# Reading mutations in a nanobody against ATP synthase subunit delta

The target is ATP synthase subunit delta from a Vulcanimicrobiota bacterium.

Target sequence: MANETLARRYAQAVFSLAQEQGVVDRVGRDLETLRDAILLDAQTRAFFVAPVIDRKGKECALTASFSGKTEELALHAVLLLVRKRREPLLAEVVKQYGELEMQARGARPLTITSALELSPRQLDELVKELEQHYATHFEVKHKVDPQLIGGVRIMMGDRRIDGSVAGRLDELSRVLFGATT

Starting nanobody, with each chain numbered sequentially: QVQLQESGGGLVQAGGSLRLSCTTSGRTDGLYVVSWFRQAPGEEREFVGAIRRYSGYTYYADSVKGRFTISRDNAKNTFYLQMNSLKTEDTAVYYCAASNTYSYGGREREYDYWGQGTQVTVSS

Folding the sequences together gives this model.
């Protein structure tokens, strides 16, 4: 289970250095690449998290695989997790870095999950209503989940949107996007 | 396949104004957001602002808020960046960018389609 507070501290340190070096987007991209390369392959993931493998061995292997292929700051951040025996935090560190990028732009994350595909126009109008209601700019992801009951689920970060707001938005969505019989 | 073409760049004195255009062509019916980025020599591309294609909602970086305005003409598939009160630090190559997924944000890595760029130079 990831420690979000600790992961955020690592992400903040990397983000601050990336800002100083003018490489925020490149580091973000390379952190996502490293996360995927290490964690999506079962053998590589097992190596990375194994407590029996000494830290210098892990650092040497990671450096041999990625040095010169990614921003050095991004690789150094992964190596730091190895040095501190915090390898399980990698995914959460990458997530928290992305949230720091979003906060620096004055935005908040929004995830919309719907039972059916929504058109670009439907999504845009729904997001407009949410931004007006919450007086904030959202950076949005949309997912389709056919098993969803009740039309749409709206998450602001990890927090589900208030049921009264969701009910009002669902009613508006039904009117705007077509009636059902 | 979406193609983007910027135009309208040039030399302007500080305090002046300039309007850039981004004309989109190809399969544009799924585009959600068009954004403007800029890049000074030796620096990372910097987000300038974005417009949602259908709602027309605009969003700007703090460094340009109040001075720059993004607008659209959906009938011409063209997006505009109106730059007023220009400063020497606005000197850069300006790019338009677009995405056809609703994974909208201010990060350059979220955009799949890019123009070639147009130079804006602000002299003191």
């Amino acid at each position: 289970m990831a420690n979000e507070t600790l992961a955020r501290r690592y992400a903040q340190a990397v983000f601050s250095l990336a800002q100083e070096q003018g490489v925020v987007d490149r580091v973000g991209r390379d952190l996502e690449t490293l996360r995927d390369a290490i964690l999506l392959d079962a053998q590589t993931r097992a190596f990375f998290v194994a407590p029996v493998i000494d830290r210098k061995g892990k650092e040497c292997a990671l450096t041999a695989s990625f040095s010169g292929k990614t921003e050095e700051l991004a690789l150094h951040a992964v190596l730091l997790l190895v040095r501190k025996r915090r390898e399980p935090l990698l995914a959460e560190v990458v997530k928290q870095y992305g949230e720091l990028e979003m906060q620096a732009r004055g935005a908040r994350p929004l995830t919309i999950t719907s039972a059916l595909e929504l058109s670009p126009r439907q999504l845009d109008e729904l997001v407009k209503e949410l931004e007006q209601h919450y007086a904030t700019h959202f950076e949005v992801k949309h997912k389709v989940d056919p098993q969803l009951i009740g039309g749409v689920r709206i998450m602001m970060g990890d927090r589900r949107i208030d049921g009264s707001v969701a009910g009002r938005l669902d009613e508006l969505s039904r009117v705007l996007f077509g009636a059902t019989t | 396949q979406v193609q983007l073409q910027e135009s309208g760049g040039g030399l302007v004195q500080a305090g002046g104004s300039l309007r850039l255009s981004c004309t989109t062509s190809g399969r544009t019916d799924g585009l959600y957001v068009v954004s403007w980025f800029r890049q000074a020599p030796g620096e990372e591309r910097e987000f300038v602002g974005a417009i949602r294609r259908y709602s027309g909602y605009t969003y700007y970086a703090d460094s340009v808020k109040g001075r720059f305005t993004i607008s659209r003409d959906n009938a011409k598939n063209t997006f505009y960046l109106q730059m007023n009160s220009l400063k020497t630090e606005d000197t850069a190559v300006y790019y338009c960018a677009a995405s056809n997924t609703y994974s909208y944000g201010g990060r350059e890595r979220e955009y799949d389609y890019w123009g070639q760029g147009t130079q804006v130079t602000v002299s003191s």

Every structure and binding outcome here is a computed prediction, not a measurement.

## Tyr59 to Arg, Tyr104 to Leu, Glu108 to Tyr

Q: How do these nanobody mutations compare with the start, our first baseline?

A: They are predicted to be tolerated, and the baseline stays. In a shifted pose, Arg59 forms a salt bridge with target Asp25, while Leu104 loses hydrogen bonds to target His137 and Val140. Gains and losses may cancel.

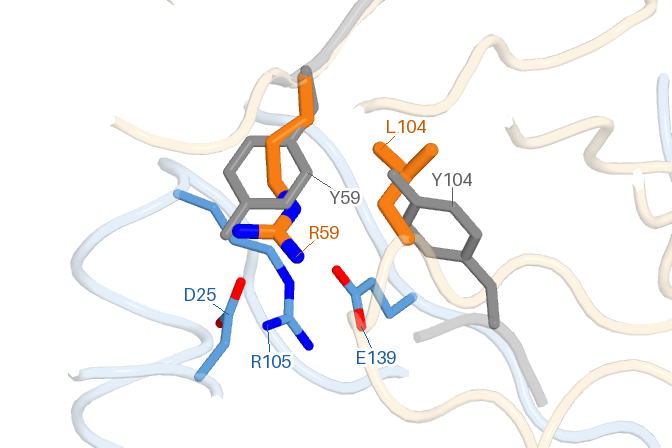
Tyr104 to Leu and Tyr59 to Arg, with the old binder overlaid on the new pose: old side chains gray, new orange, and target Asp25, Arg105 and Glu139 blue. Only one of the repeated predictions is pictured each time, with dashes for its possible hydrogen bonds; a bond that most other predictions lack is treated as absent in the text.

## Tyr102 to Leu, Tyr104 to Thr

Q: What if smaller side chains replace these CDR3 rings?

A: The pair is predicted to be tolerated, without displacing the baseline. Leu102 still rests against target Leu123, plausibly preserving some hydrophobic contact. Thr104 loses tyrosine's hydrogen bonds, and the contacts do not explain why that costs so little.

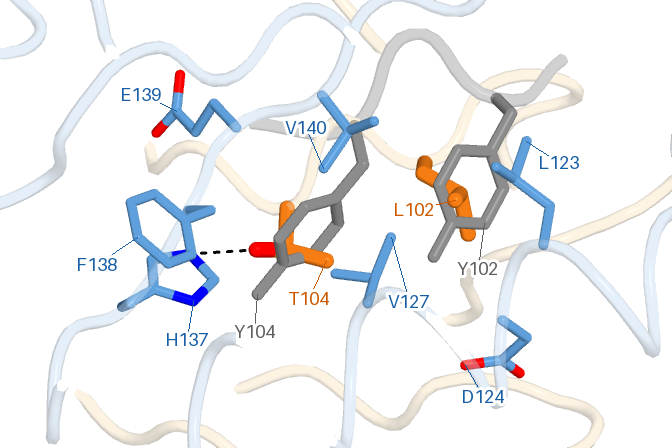
Tyr102 to Leu and Tyr104 to Thr, with target Leu123, His137 and Val140.

## Glu110 to Asp

Q: Does shortening an acid by one carbon matter?

A: The mutation is predicted to be advantageous and enters the baseline. Either acid sits near the negative target Glu139. A shorter reach might ease repulsion, but the contacts show no clear cause.

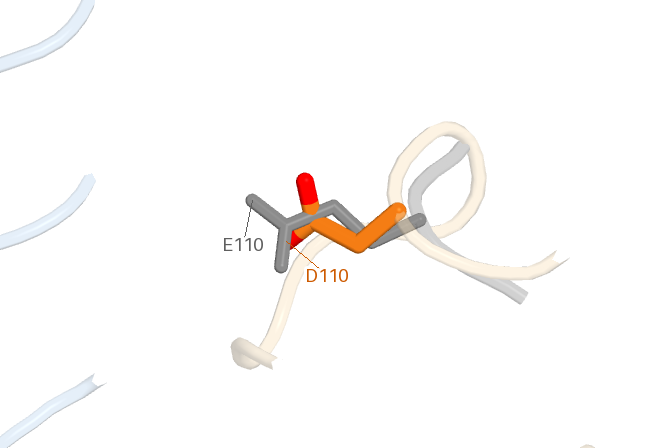
Glu110 to Asp, with no target residue near enough to draw.

## Leu31 to Asn, Val33 to Pro, Tyr104 to Phe

Q: What happens when CDR1 changes and a CDR3 ring loses its hydroxyl?

A: This variant is predicted to be advantageous and becomes the baseline. Phe104 keeps the backbone hydrogen bond to target Val140 and lies against His137, suggesting the hydroxyl is dispensable. Asn31 grazes target Pro120, and Pro33 makes no lasting contact. No single mutation can take the credit.

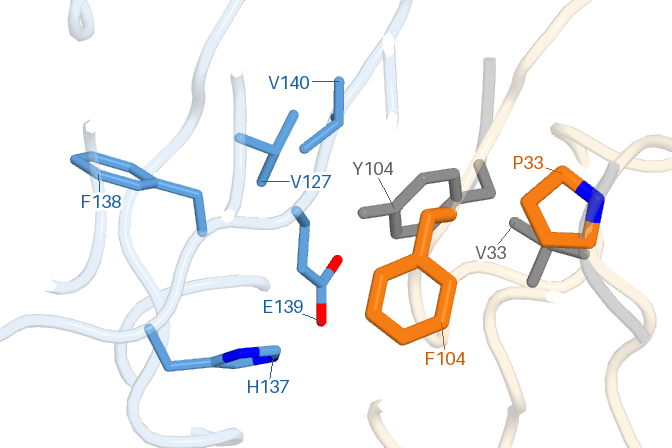
Tyr104 to Phe and Val33 to Pro, with target Val127, His137 and Val140.

## Arg107 to Asp, Asp110 to Tyr

Q: Suppose one charge is reversed and another removed?

A: The combination is predicted to be damaging. Binder Arg107's salt bridge to target Glu32 disappears, as does Asp110's to target Lys141. New contacts, including Tyr110's hydrogen bond to target Glu139, apparently fail to compensate.

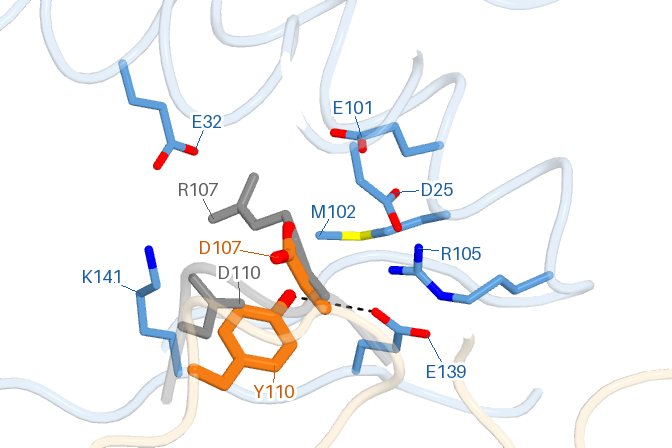
Arg107 to Asp and Asp110 to Tyr, with target Glu32, Glu139 and Lys141.

## Tyr54 to Phe, Ser55 to Tyr, Tyr102 to Thr

Q: What comes of redistributing the aromatic rings?

A: It is predicted to be severely damaging. In this baseline, Tyr102 lies against target Pro120, Leu123 and Val140 and hydrogen bonds to Asp124 and His142. Threonine hardly reaches that patch. Tyr55 and Phe54 also lose backbone bonds to target Asp124, so the blame may be shared.

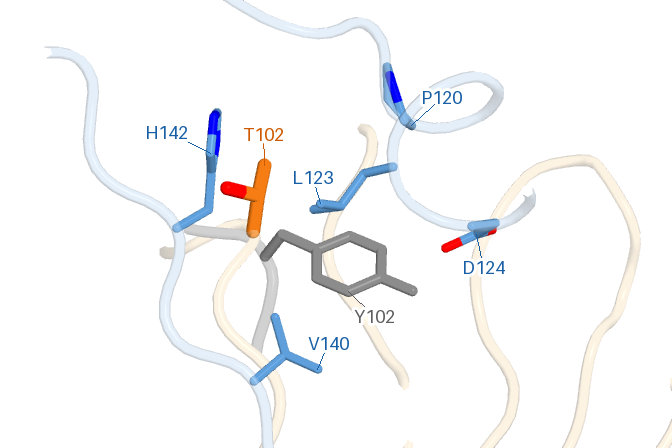
Tyr102 to Thr, with target Pro120, Leu123 and His142.

## Tyr102 to Phe

Q: And if this tyrosine loses only its hydroxyl?

A: That is predicted to be damaging. Phe102 still touches target Leu123 and Val140, but the hydrogen bond to Asp124 and the backbone bond to His142 vanish. The hydroxyl probably helps hold both ring and loop in place.

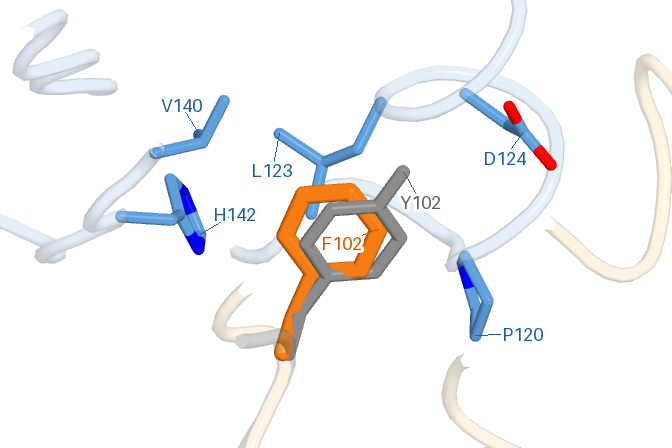
Tyr102 to Phe, with target Leu123, Asp124 and Val140.

## Arg52 to Lys, Phe104 to Asn

Q: How do a different positive residue and a small amide fare?

A: Together they are predicted to be damaging. Lys52 retains the salt bridge to target Glu131 but leaves Val127. Asn104 trades contacts with target His137 and Val140 for a bond to the Phe138 backbone. Reduced packing at either position could be responsible.

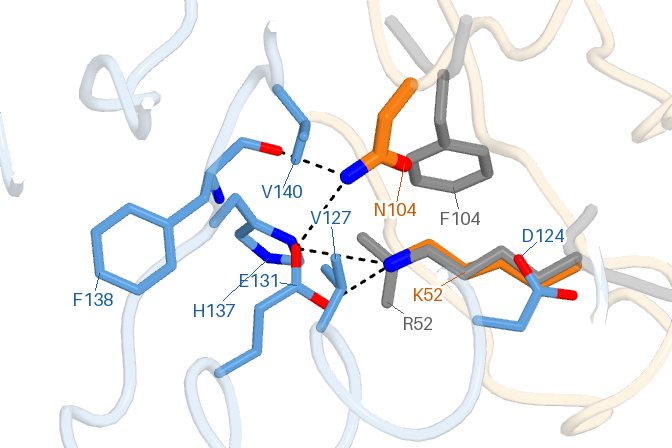
Phe104 to Asn and Arg52 to Lys, with target Glu131, His137 and Phe138.

## Ser55 to Lys, Tyr59 to His, Glu108 to Asn

Q: What follows when these mutations make the binder more positive?

A: The variant is predicted to be strongly damaging. Lys55 loses serine's hold on target Asp124, and the shorter His59 no longer bonds to the backbone of target Arg105. Asn108 removes a likely repulsion from target Asp25, apparently too small a benefit.

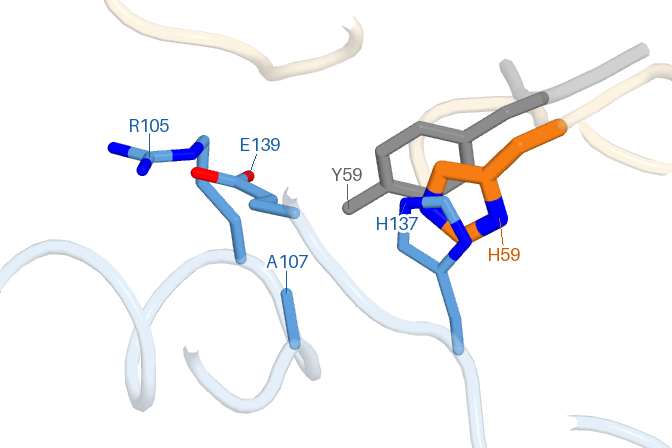
Tyr59 to His, with target Arg105, His137 and Glu139.

## Ser55 to Arg, Tyr59 to Asn, Tyr102 to Phe

Q: What if Phe102 comes with CDR2 mutations?

A: This set is predicted to be highly damaging. The original residues hydrogen bond to target Asp124, Arg105 and His142, but the variant cannot be placed reliably, so its contacts are unknown.

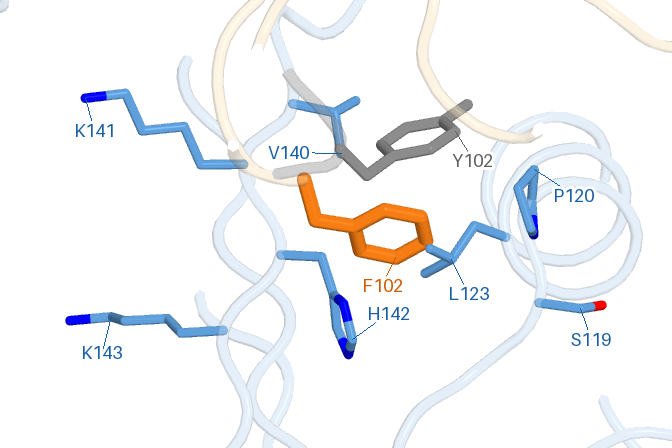
Tyr102 to Phe, overlaid on the baseline pose, with target Pro120, Leu123 and Val140.

## Asp110 to Tyr

Q: What does Tyr110 do alone?

A: It is predicted to be severely damaging. The salt bridge to target Lys141 is gone and the ring only brushes Glu139, suggesting that the charge matters. Why the earlier pairing with Asp107 costs less is uncertain.

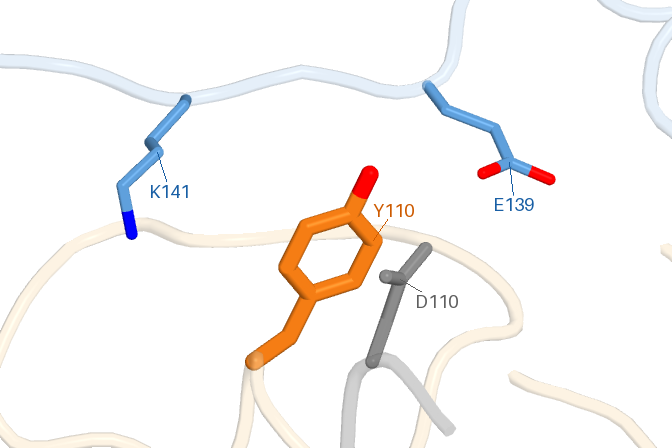
Asp110 to Tyr, with target Glu139 and Lys141.

## Arg109 to Ser

Q: What happens when a short, neutral residue replaces this arginine?

A: The swap is predicted to be very damaging. Arg109 lies along a target helix and forms salt bridges with Asp25, Glu32 and Glu101. Serine manages only a hydrogen bond to Glu32, presumably lacking the reach and charge this acidic cluster favors.

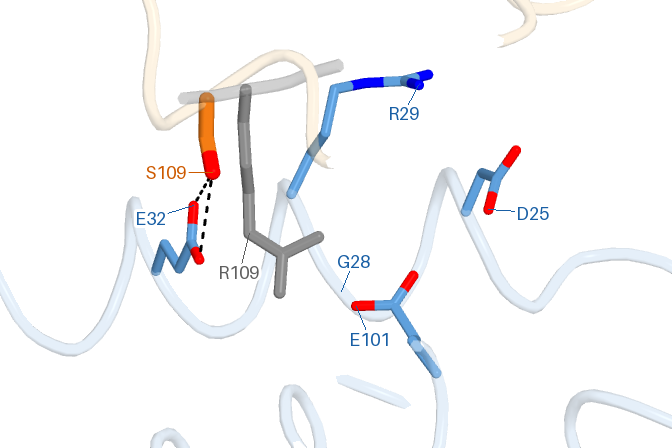
Arg109 to Ser, with target Asp25, Glu32 and Glu101.

## Arg53 to Trp, Ser103 to Phe

Q: How about aromatic rings at these positions?

A: They are predicted to be advantageous, and both join the baseline. The old residues only skim the target. Now Trp53 bonds through its backbone to target Asp124, and Phe103 leans on target Lys141, whose long hydrocarbon stem can suit a ring. Either mutation, or both, may contribute.

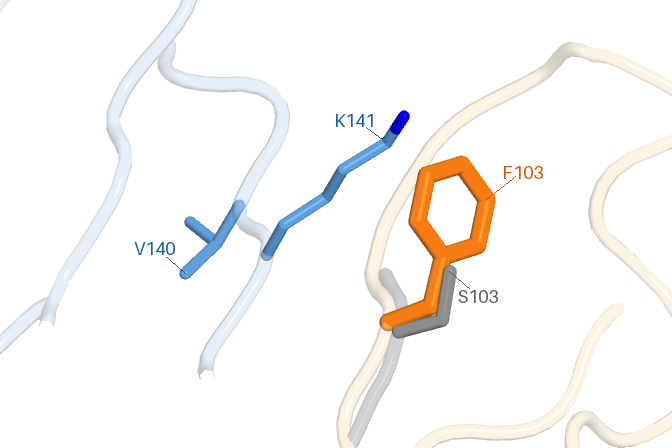
Ser103 to Phe, with target Val140 and Lys141.

## Tyr102 to Glu, Gly106 to Asp

Q: What do added acids do in CDR3?

A: These are predicted to be strongly damaging, and no dependable pose emerges. Plausibly, Glu102 suits the hydrophobic patch poorly, while Asp106 brings negative charge near target Glu139, to which glycine's backbone bonds.

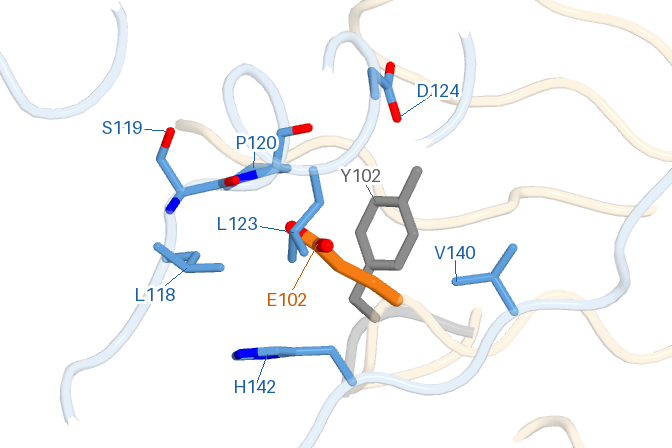
Tyr102 to Glu, overlaid on the baseline pose, with target Leu123, Asp124 and Val140.

## Ser55 to Asn

Q: Does a slightly larger polar residue change anything?

A: It is predicted to be tolerated, and the baseline keeps serine. Asn55 still hydrogen bonds to target Asp124, now to its backbone, although binder Trp53 loses its own bond there.

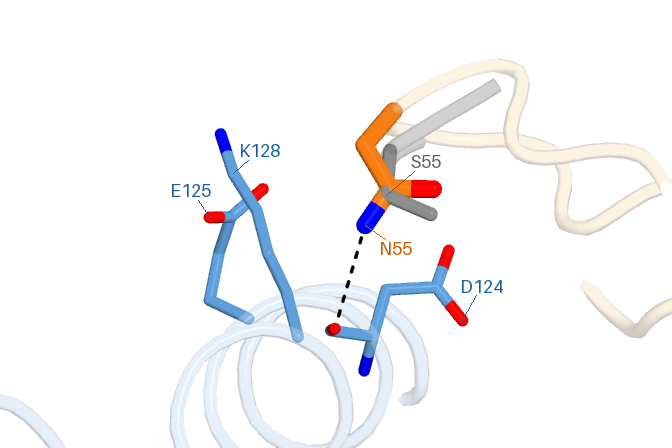
Ser55 to Asn, with target Asp124, Glu125 and Lys128.

## Tyr54 to His, Tyr102 to Asp, Arg109 to Asn

Q: Suppose all these large side chains shrink?

A: The result is predicted to be severely damaging. The pose is too uncertain to read, but the outcome agrees with the costs of mutating binder Tyr102 and Arg109 individually.

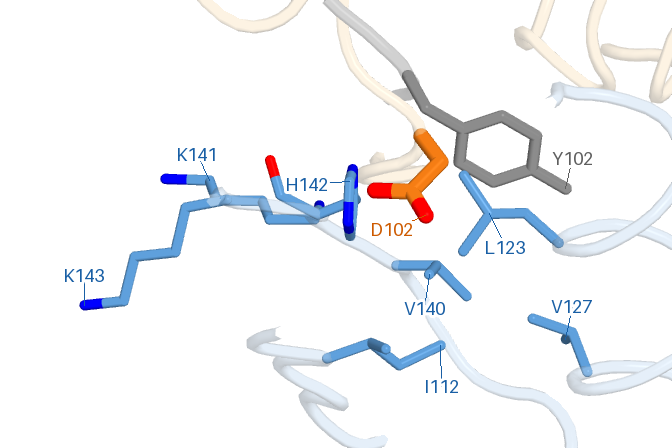
Tyr102 to Asp, overlaid on the baseline pose, with target Leu123, Val127 and Val140.

## Trp53 to Tyr, Arg109 to Pro

Q: What about a smaller ring together with a proline?

A: This pair is predicted to be damaging. Tyr53 preserves the backbone bond to target Asp124, whereas Pro109 leaves the acidic cluster and binder Glu44 loses nearby hydrogen bonds. Arginine's removal is the likelier cause.

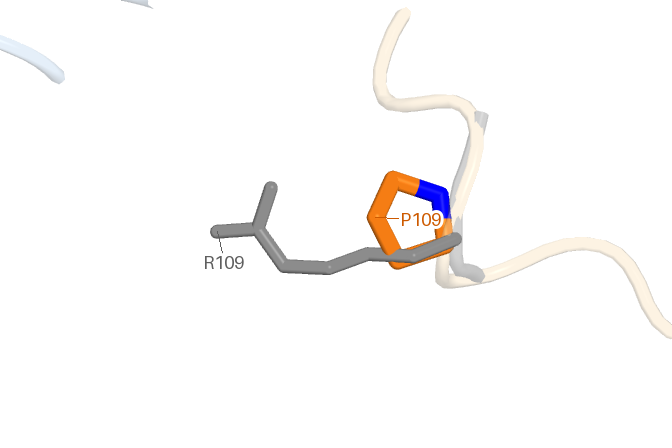
Arg109 to Pro, with the old binder overlaid on the new pose and no target residue near enough to draw.

## Gly106 to Lys, Arg109 to Ser

Q: What if the positive charge moves along the loop?

A: The move is predicted to be damaging. Lys106 loses glycine's bond to target Glu139 and sits against the positive Arg105, while Ser109 makes no stable contact. The contacts leave unexplained why this costs less than Ser109 alone did in the previous baseline.

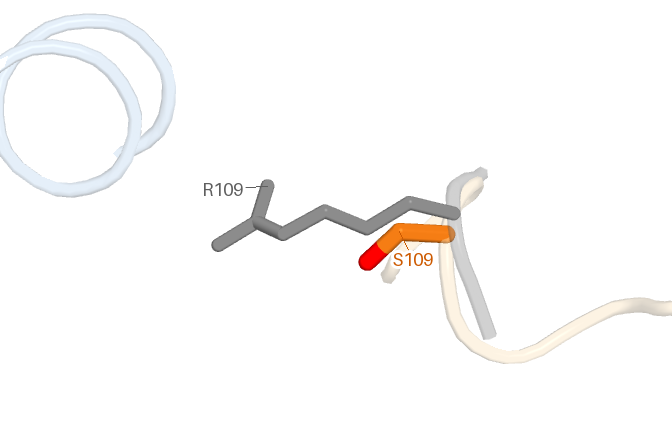
Arg109 to Ser, with the old binder overlaid on the new pose and no target residue near enough to draw.

## What this target wants from a binder

The best design carries Leu31 to Asn, Val33 to Pro, Arg53 to Trp, Ser103 to Phe, Tyr104 to Phe and Glu110 to Asp. It is predicted to bind far better than the start, with a confidently modelled interface.

Final sequence: QVQLQESGGGLVQAGGSLRLSCTTSGRTDGNYPVSWFRQAPGEEREFVGAIRWYSGYTYYADSVKGRFTISRDNAKNTFYLQMNSLKTEDTAVYYCAASNTYFFGGRERDYDYWGQGTQVTVSS

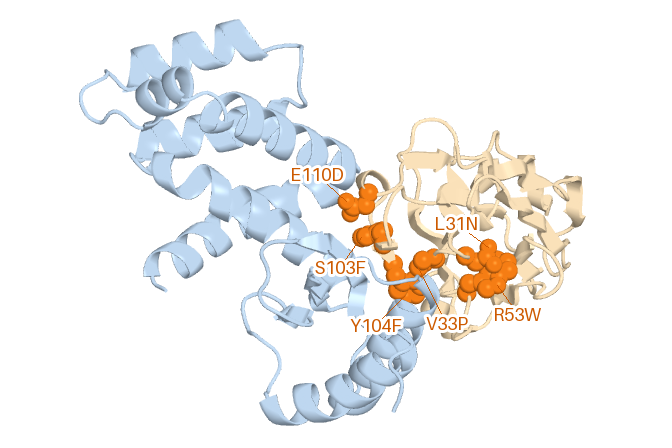
The final complex, with the target pale blue, the binder pale orange and mutated side chains as orange spheres.

The predictions favor matched charges: binder Arg109 in the target's Asp25, Glu32 and Glu101 cluster, and a short acid, Asp110, beside target Lys141. They also favor Tyr102, whose ring covers target Leu123 and Val140 while its hydroxyl reaches Asp124. Leucine is tolerated there in an early paired variant, whose baseline lacks that bond.

Evidence from combined mutations supports rings at binder positions 53, 59, 103 and 104, and arginines at 52 and 107 facing target acids. A small polar residue suits position 55.

The predictions argue against removing the charges at binder positions 109 and 110 or the hydroxyl at 102. Less directly, they disfavor small polar or acidic residues at 102, bulk at 55 and charged replacements for Gly106.